# Reading a minibinder's interface with a fungal Nudix protein

The target is a Nudix hydrolase domain-containing protein from Ascomycota. Its site combines a stretch of strand with a nearby helix and loop.

Target sequence: MASGSSSNRTMESRTGRSKQRYNSKGERLVAGVVPLTEDRLYVLLIQSTRRKGWVLPKGGWESDEECTEAAEREAWEEAGIVIRIDYDLGEVLDSRPPKKLSKDAPKALYHFYEAIVLSEEANWPEKHKRERQWFTYTQAKEALVDRPELLQALELCTMHRT

Starting binder, 89 residues: SVEEYARRLAEYAPVLIEVMRERLAERGGEVSPAEVFEKQERVLRGQVRLLKRRLRRESGGDSAAAEADDAVLEALLKELLAEMRAVAQ

Two binder helices face the site, chiefly target residues 84–92 in the strand and 152–161 in the helix and loop. Every structure and binding outcome described here is computed rather than measured. Each trial mutates the parent, meaning the best design so far. Residues belong to the binder unless marked as the target's.

## Trial 1: V43I

What does one extra carbon do at this helix 2 position?

Prediction: V43I gives much higher predicted affinity. Valine touches target L89, while isoleucine reaches both target L89 and L156, probably filling the hydrophobic space between them better. V19 loses contact with target E155. This variant becomes the parent.

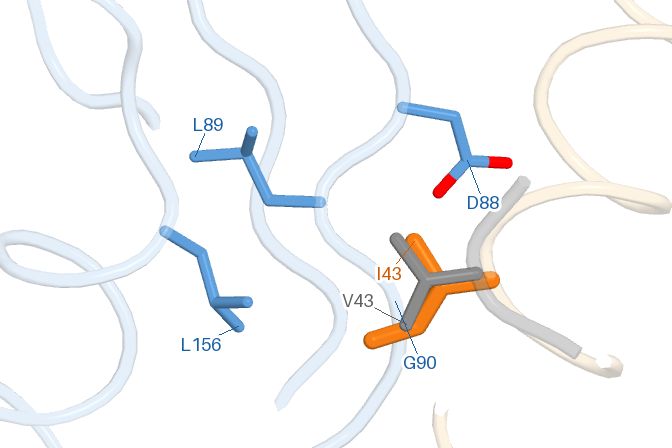
V43I with target D88, L89, G90 and L156, showing the old side chain in gray, the new in orange and target residues in blue. Each close-up shows one of several predicted models, with close polar atoms joined by dashes; the description keeps to bonds found in a majority of the models.

## Trial 2: S1D+L51E

What follows from adding acids at the N-terminus and on helix 2?

Prediction: S1D+L51E is predicted to diminish binding sharply. Neither position holds a lasting target contact before or after, yet the binder moves and E22 loses its salt bridge to target R161. Local contacts do not explain this.

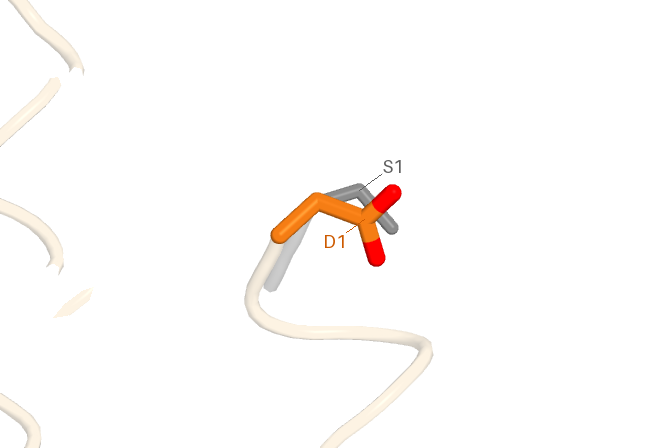
S1D, with the old binder laid onto the new pose and no target residue nearby.

## Trial 3: Y12H+E41K

How does a smaller ring on helix 1 fare alongside a charge reversal on helix 2?

Prediction: Y12H+E41K is predicted to be very damaging. Y12 lies against target Y87, L89 and T158 and hydrogen-bonds to the backbone of target L156, whereas E41 has no regular partner. The variant cannot be placed reliably. Losing tyrosine is the likelier cause, though this pair cannot establish that.

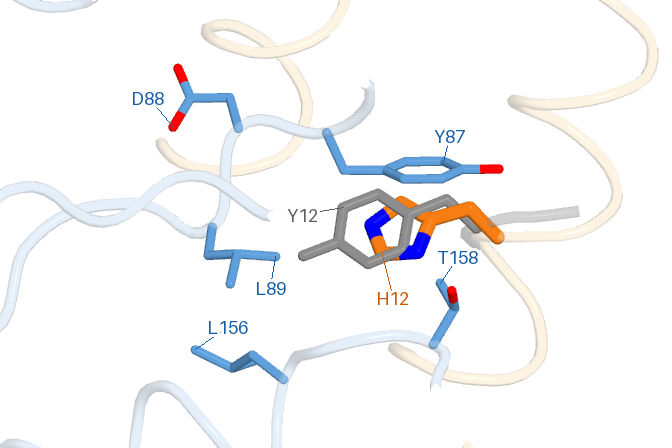
Y12H overlaid on the parent's pose, with target Y87, D88, L89, L156 and T158.

## Trial 4: R23I+Q47V

Can branched hydrophobic residues replace a polar one on each helix?

Prediction: With R23I+Q47V, predicted affinity is far lower. R23 forms a salt bridge with target E155. Q47 rests against target Y87 and hydrogen-bonds to the target backbone at D86 and D88. Neither new side chain can make those polar bonds, and no dependable binding arrangement emerges.

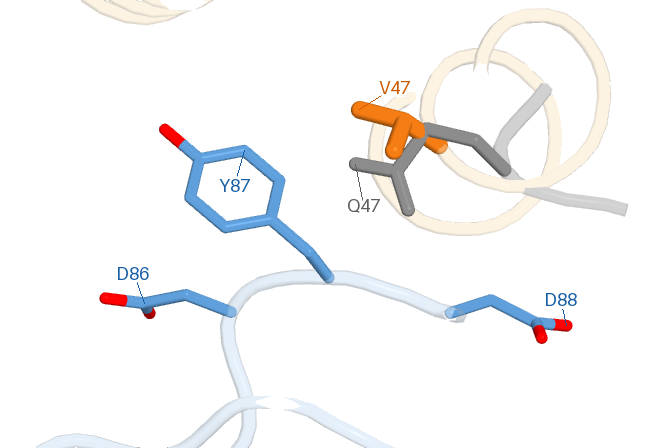
Q47V beside target D86, Y87 and D88.

## Trial 5: E22F+R23Y

What if two neighboring charges on helix 1 become aromatic?

Prediction: E22F+R23Y is predicted to destabilize the complex greatly. E22 and R23 pair with target R161 and E155, respectively. Neutral rings cannot form these salt bridges, which may be why the binder's placement becomes uncertain.

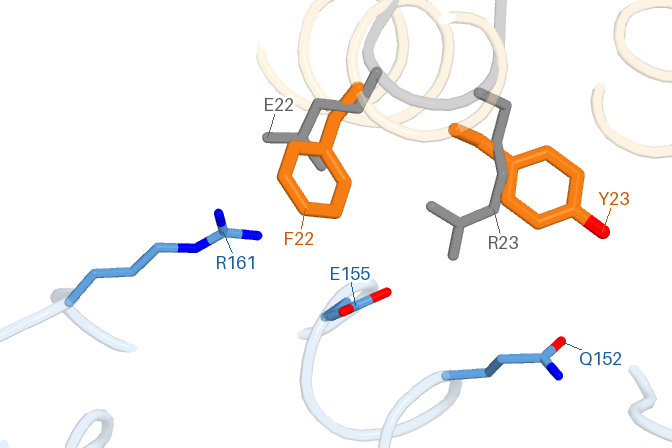
E22F+R23Y overlaid on the parent's pose, with target Q152, E155 and R161.

## Trial 6: V15Q

Does glutamine suit the helix 1 position facing target T158?

Prediction: V15Q lowers predicted affinity steeply. Valine nestles against that threonine, while the glutamine variant has no well-defined fit. A longer, polar side chain may crowd the spot or bury its amide without a partner.

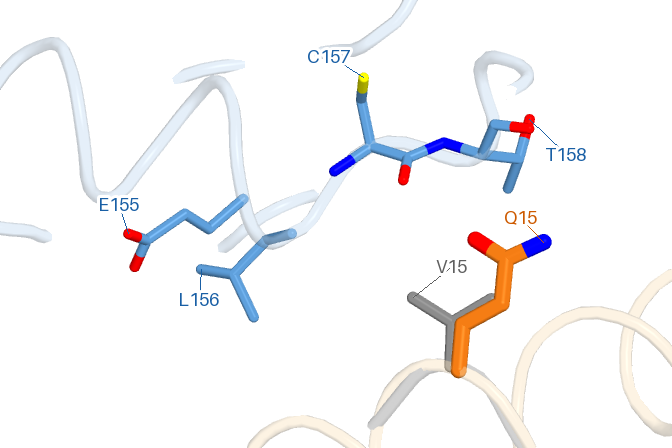
V15Q overlaid on the parent's pose, with target E155, L156, C157 and T158.

## Trial 7: R8W+G46R

What happens when helix 1 trades an arginine for tryptophan and helix 2 gains an arginine?

Prediction: R8W+G46R is predicted to be highly damaging. R8 forms a salt bridge with target D86 and leans on target Y87, while G46 only grazes target D88. The variant's position is unresolved. Lost charge pairing, added bulk or both could be responsible.

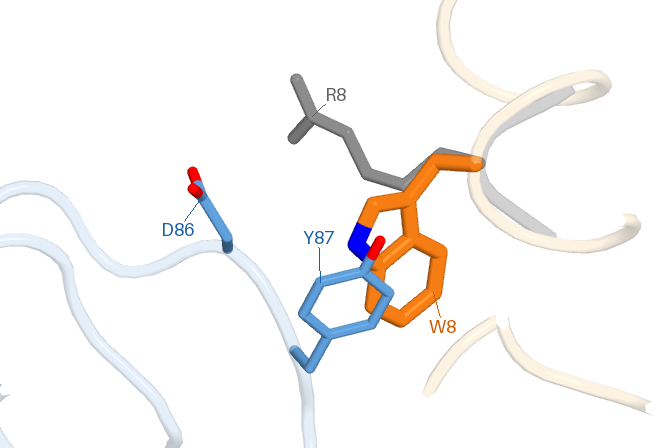
R8W overlaid on the parent's pose, with target D86 and Y87.

## Trial 8: Y12K+R54E

How does the site respond to lysine on helix 1 and glutamate on helix 2?

Prediction: Y12K+R54E has lower predicted affinity. K12 still touches target Y87 and pairs with target D86, but gives up tyrosine's other contacts. E54 loses arginine's hydrogen bond to the backbone of target I85. The binder slides, separating R8 from target D86 and Y87. New contacts, including L16 with target Y87, apparently do not compensate.

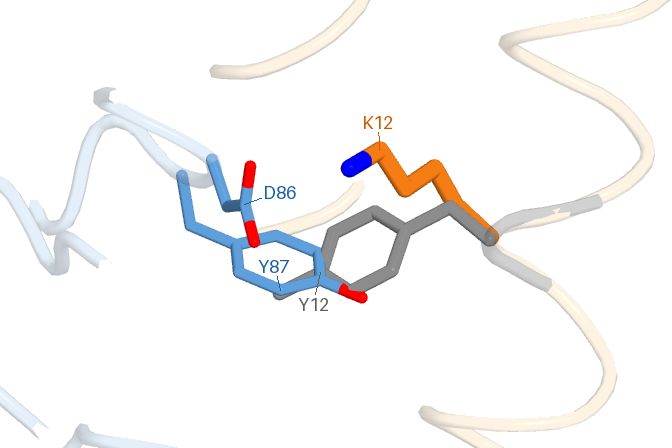
Y12K with target D86 and Y87, the old binder laid onto the new pose.

## Trial 9: R23N+Q47M

Could a short amide at 23 and a flexible nonpolar chain at 47 serve?

Prediction: R23N+Q47M is predicted to diminish binding severely. Asparagine lacks the charge to pair with target E155, and methionine cannot reproduce glutamine's hydrogen bonds to the strand. Either loss might explain why the modelled complex is unreliable.

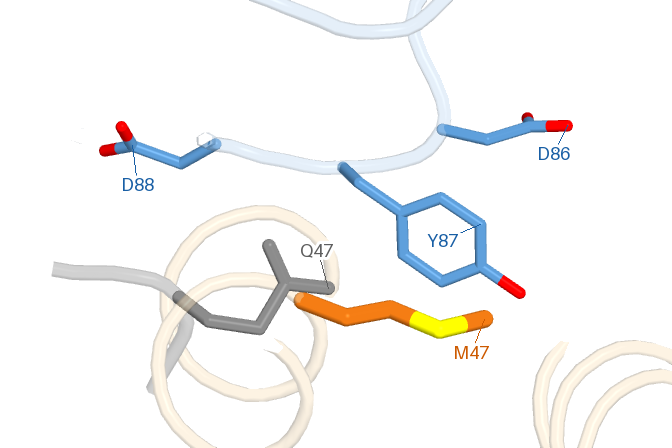
Q47M beside target D86, Y87 and D88.

## Trial 10: Y12H

What does histidine at 12 do on its own?

Prediction: Y12H alone makes predicted affinity much lower. The binder has no clear placement, so the loss in trial 3 does not require E41K. Histidine is probably too short to cover target Y87 and L89 while also bonding to the backbone of target L156.

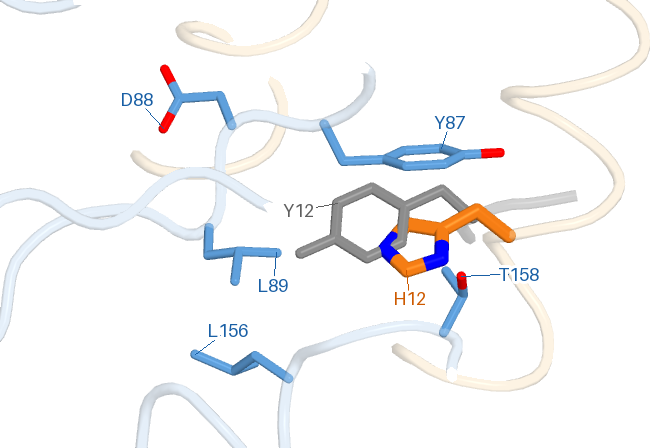
Y12H overlaid on the parent's pose, near target Y87, D88, L89, L156 and T158.

## Trial 11: Q47L+R54K

How do leucine and lysine fare along the target strand?

Prediction: Q47L+R54K is predicted to destabilize the complex substantially. L47 still touches target Y87 and K54 just brushes target I85, but both positions lose their hydrogen bonds to the backbone. As the binder repositions, Y12 leaves target L89 and L156 for target D86. Similar size or charge seems insufficient to preserve the alignment.

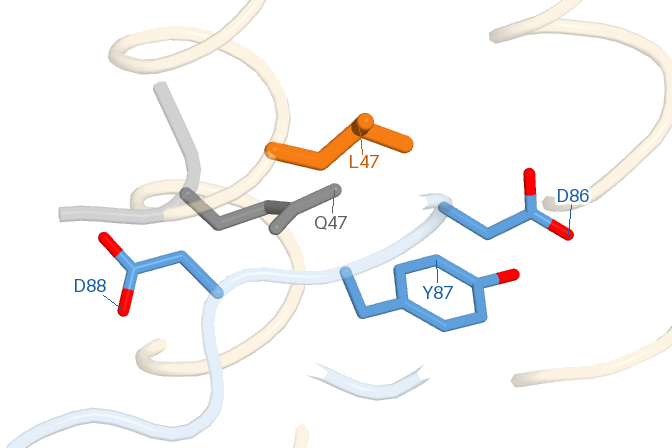
Q47L beside target D86, Y87 and D88.

## Trial 12: I43F+Q47R

What do two larger side chains on helix 2 bring?

Prediction: I43F+Q47R brings far lower predicted affinity. The binder docks differently, with F43 meeting target T68, I85 and D88 instead of target L89 and L156. R47 exchanges glutamine's strand contacts for a salt bridge to target E72. New contacts need not repay the ones they replace.

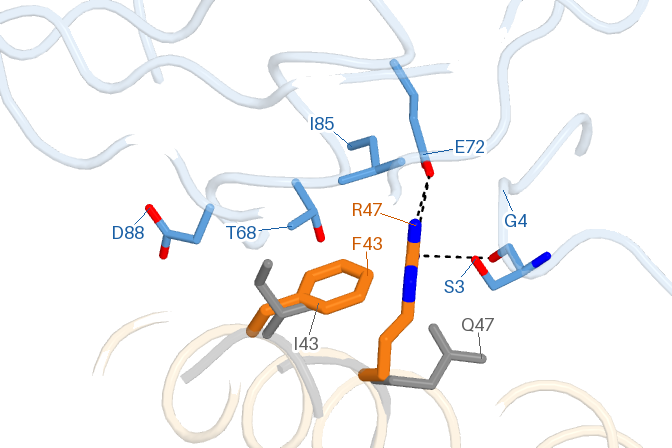
I43F+Q47R with target residues including T68, E72, I85 and D88, the old binder laid onto the new pose.

## Trial 13: E3A+R54Q

What comes of removing one charge from each helix?

Prediction: E3A+R54Q is predicted to boost binding. Position 3 has no consistent target contact either way, and Q54 keeps the hydrogen bond to the backbone of target I85. R8 adds packing and a backbone hydrogen bond with target D86, and L50 now touches target I85. The fit may be closer, but neither mutation can be credited alone. Both pass into the new parent.

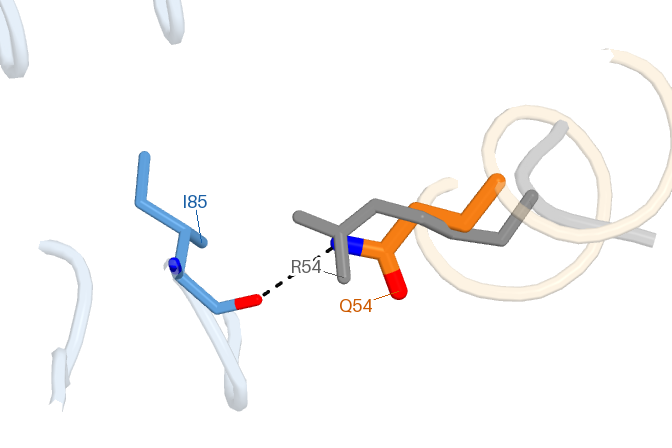
R54Q beside target I85.

## Trial 14: V19R+Q47K

Do two more positive charges suit this acid-rich site?

Prediction: V19R+Q47K is predicted to be severely damaging. V19 sits against target L156, while Q47 touches target Y87 and bonds to the backbone of target D88. The variant finds no convincing fit, suggesting that added charge cannot replace these specific contacts.

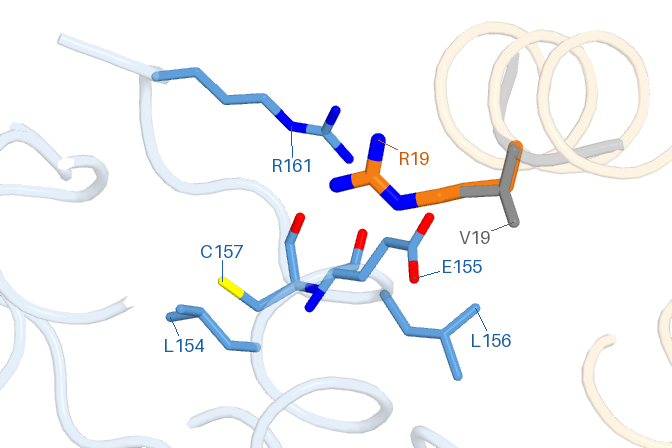
V19R overlaid on the parent's pose, with target L154, E155, L156, C157 and R161.

## Trial 15: Y12H

How does histidine behave in the parent carrying A3 and Q54?

Prediction: Y12H again leaves predicted affinity much lower. Tyrosine still links the target's strand to its L156 and T158 in this parent, and with histidine the binding geometry is undetermined. The preference holds in both backgrounds.

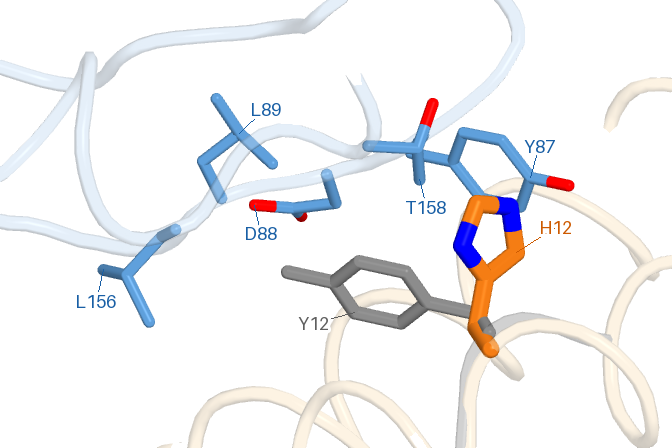
Y12H overlaid on the parent's pose, among target Y87, D88, L89, L156 and T158.

## Trial 16: R8Y

Can tyrosine stand in for arginine at 8?

Prediction: R8Y is predicted to diminish binding drastically. Arginine contacts target D86 and Y87, engaging both the charge and the backbone of the aspartate. As with the tryptophan variant, no trustworthy arrangement appears, which suggests that a ring cannot replace the salt bridge.

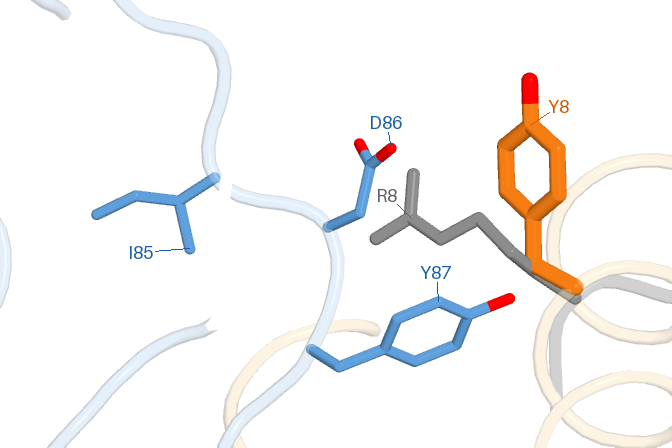
R8Y overlaid on the parent's pose, with target I85, D86 and Y87.

## Trial 17: R27P+L51E

What do a loop proline and a helix 2 glutamate do together?

Prediction: R27P+L51E is predicted to be advantageous, and the variant becomes the parent. Neither position regularly touches the target. Y12 gains a hydrogen bond to the backbone of target D88, while R8 loses its backbone bond to target D86 and approaches the like-charged target R84.

These contacts offer no clear explanation. Proline might stiffen the loop, but it is never tested alone. L51E also appears in trial 2 with the opposite outcome, a reminder that a pair says little about either member.

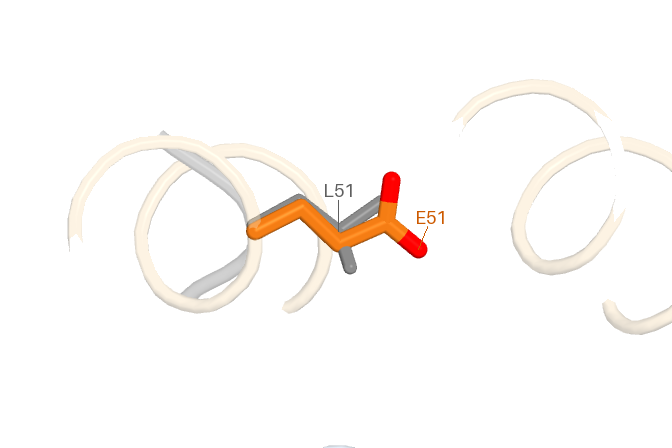
L51E, with no target residue close enough to draw.

## Trial 18: Q47Y+L50K

How does the target strand receive a tyrosine and a lysine?

Prediction: Q47Y+L50K is predicted to destabilize the complex strongly. It removes both the glutamine that bonds to the target backbone and the leucine that covers target I85, Y87 and D88. The variant cannot be positioned with certainty, and either mutation could be the cause.

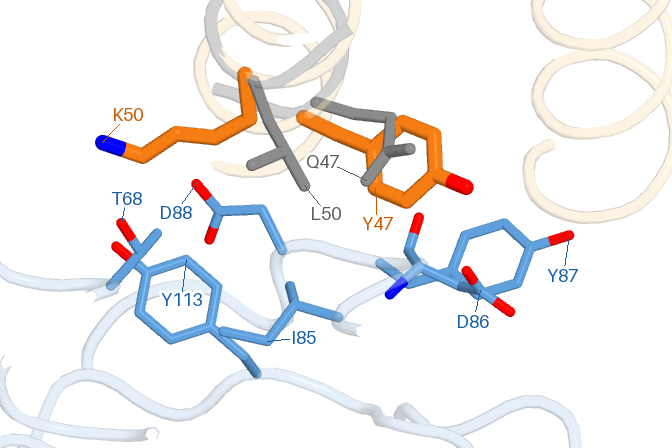
Q47Y+L50K overlaid on the parent's pose, with target T68, I85, D86, Y87, D88 and Y113.

## The design with E3A+R27P+V43I+L51E+R54Q

The variant from trial 17 is the best overall, with a confidently modelled interface and much higher predicted affinity than the start.

Final sequence: SVAEYARRLAEYAPVLIEVMRERLAEPGGEVSPAEVFEKQERILRGQVRLEKRQLRRESGGDSAAAEADDAVLEALLKELLAEMRAVAQ

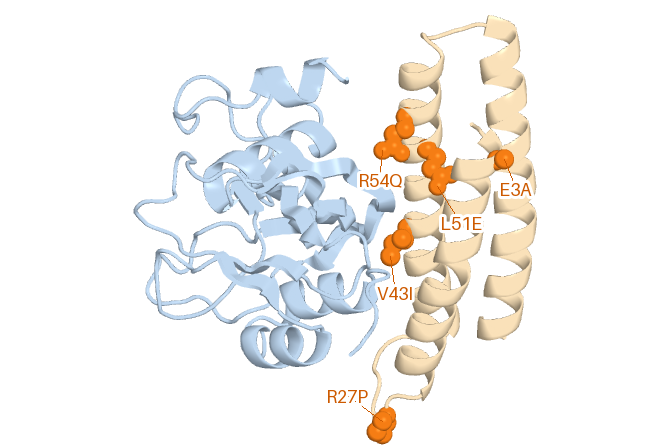
The whole final complex, with the target pale blue, the binder pale orange and side chains that differ from the start as orange spheres.

## What this target wants from a binder

The predictions favor a largely hydrophobic center. Isoleucine at 43 spans target L89 and L156, tyrosine at 12 combines ring packing with hydrogen bonds to the target backbone, and compact valines at 15 and 19 meet target T158 and L156. Single mutations support the choices at 12, 15 and 43.

Along the strand, they favor glutamines at 47 and 54 that bond to the target backbone, with leucine at 50 between them. Around the edge, they favor matched charges: R8 with target D86, E22 with target R161 and R23 with target E155. Of these strand and edge positions, only 8 is tested alone.

Avoid histidine at 12, glutamine at 15 and aromatic rings at 8. Be wary too of replacing Q47 or R23, since every variant that does so has far lower predicted affinity, although each also carries a second mutation.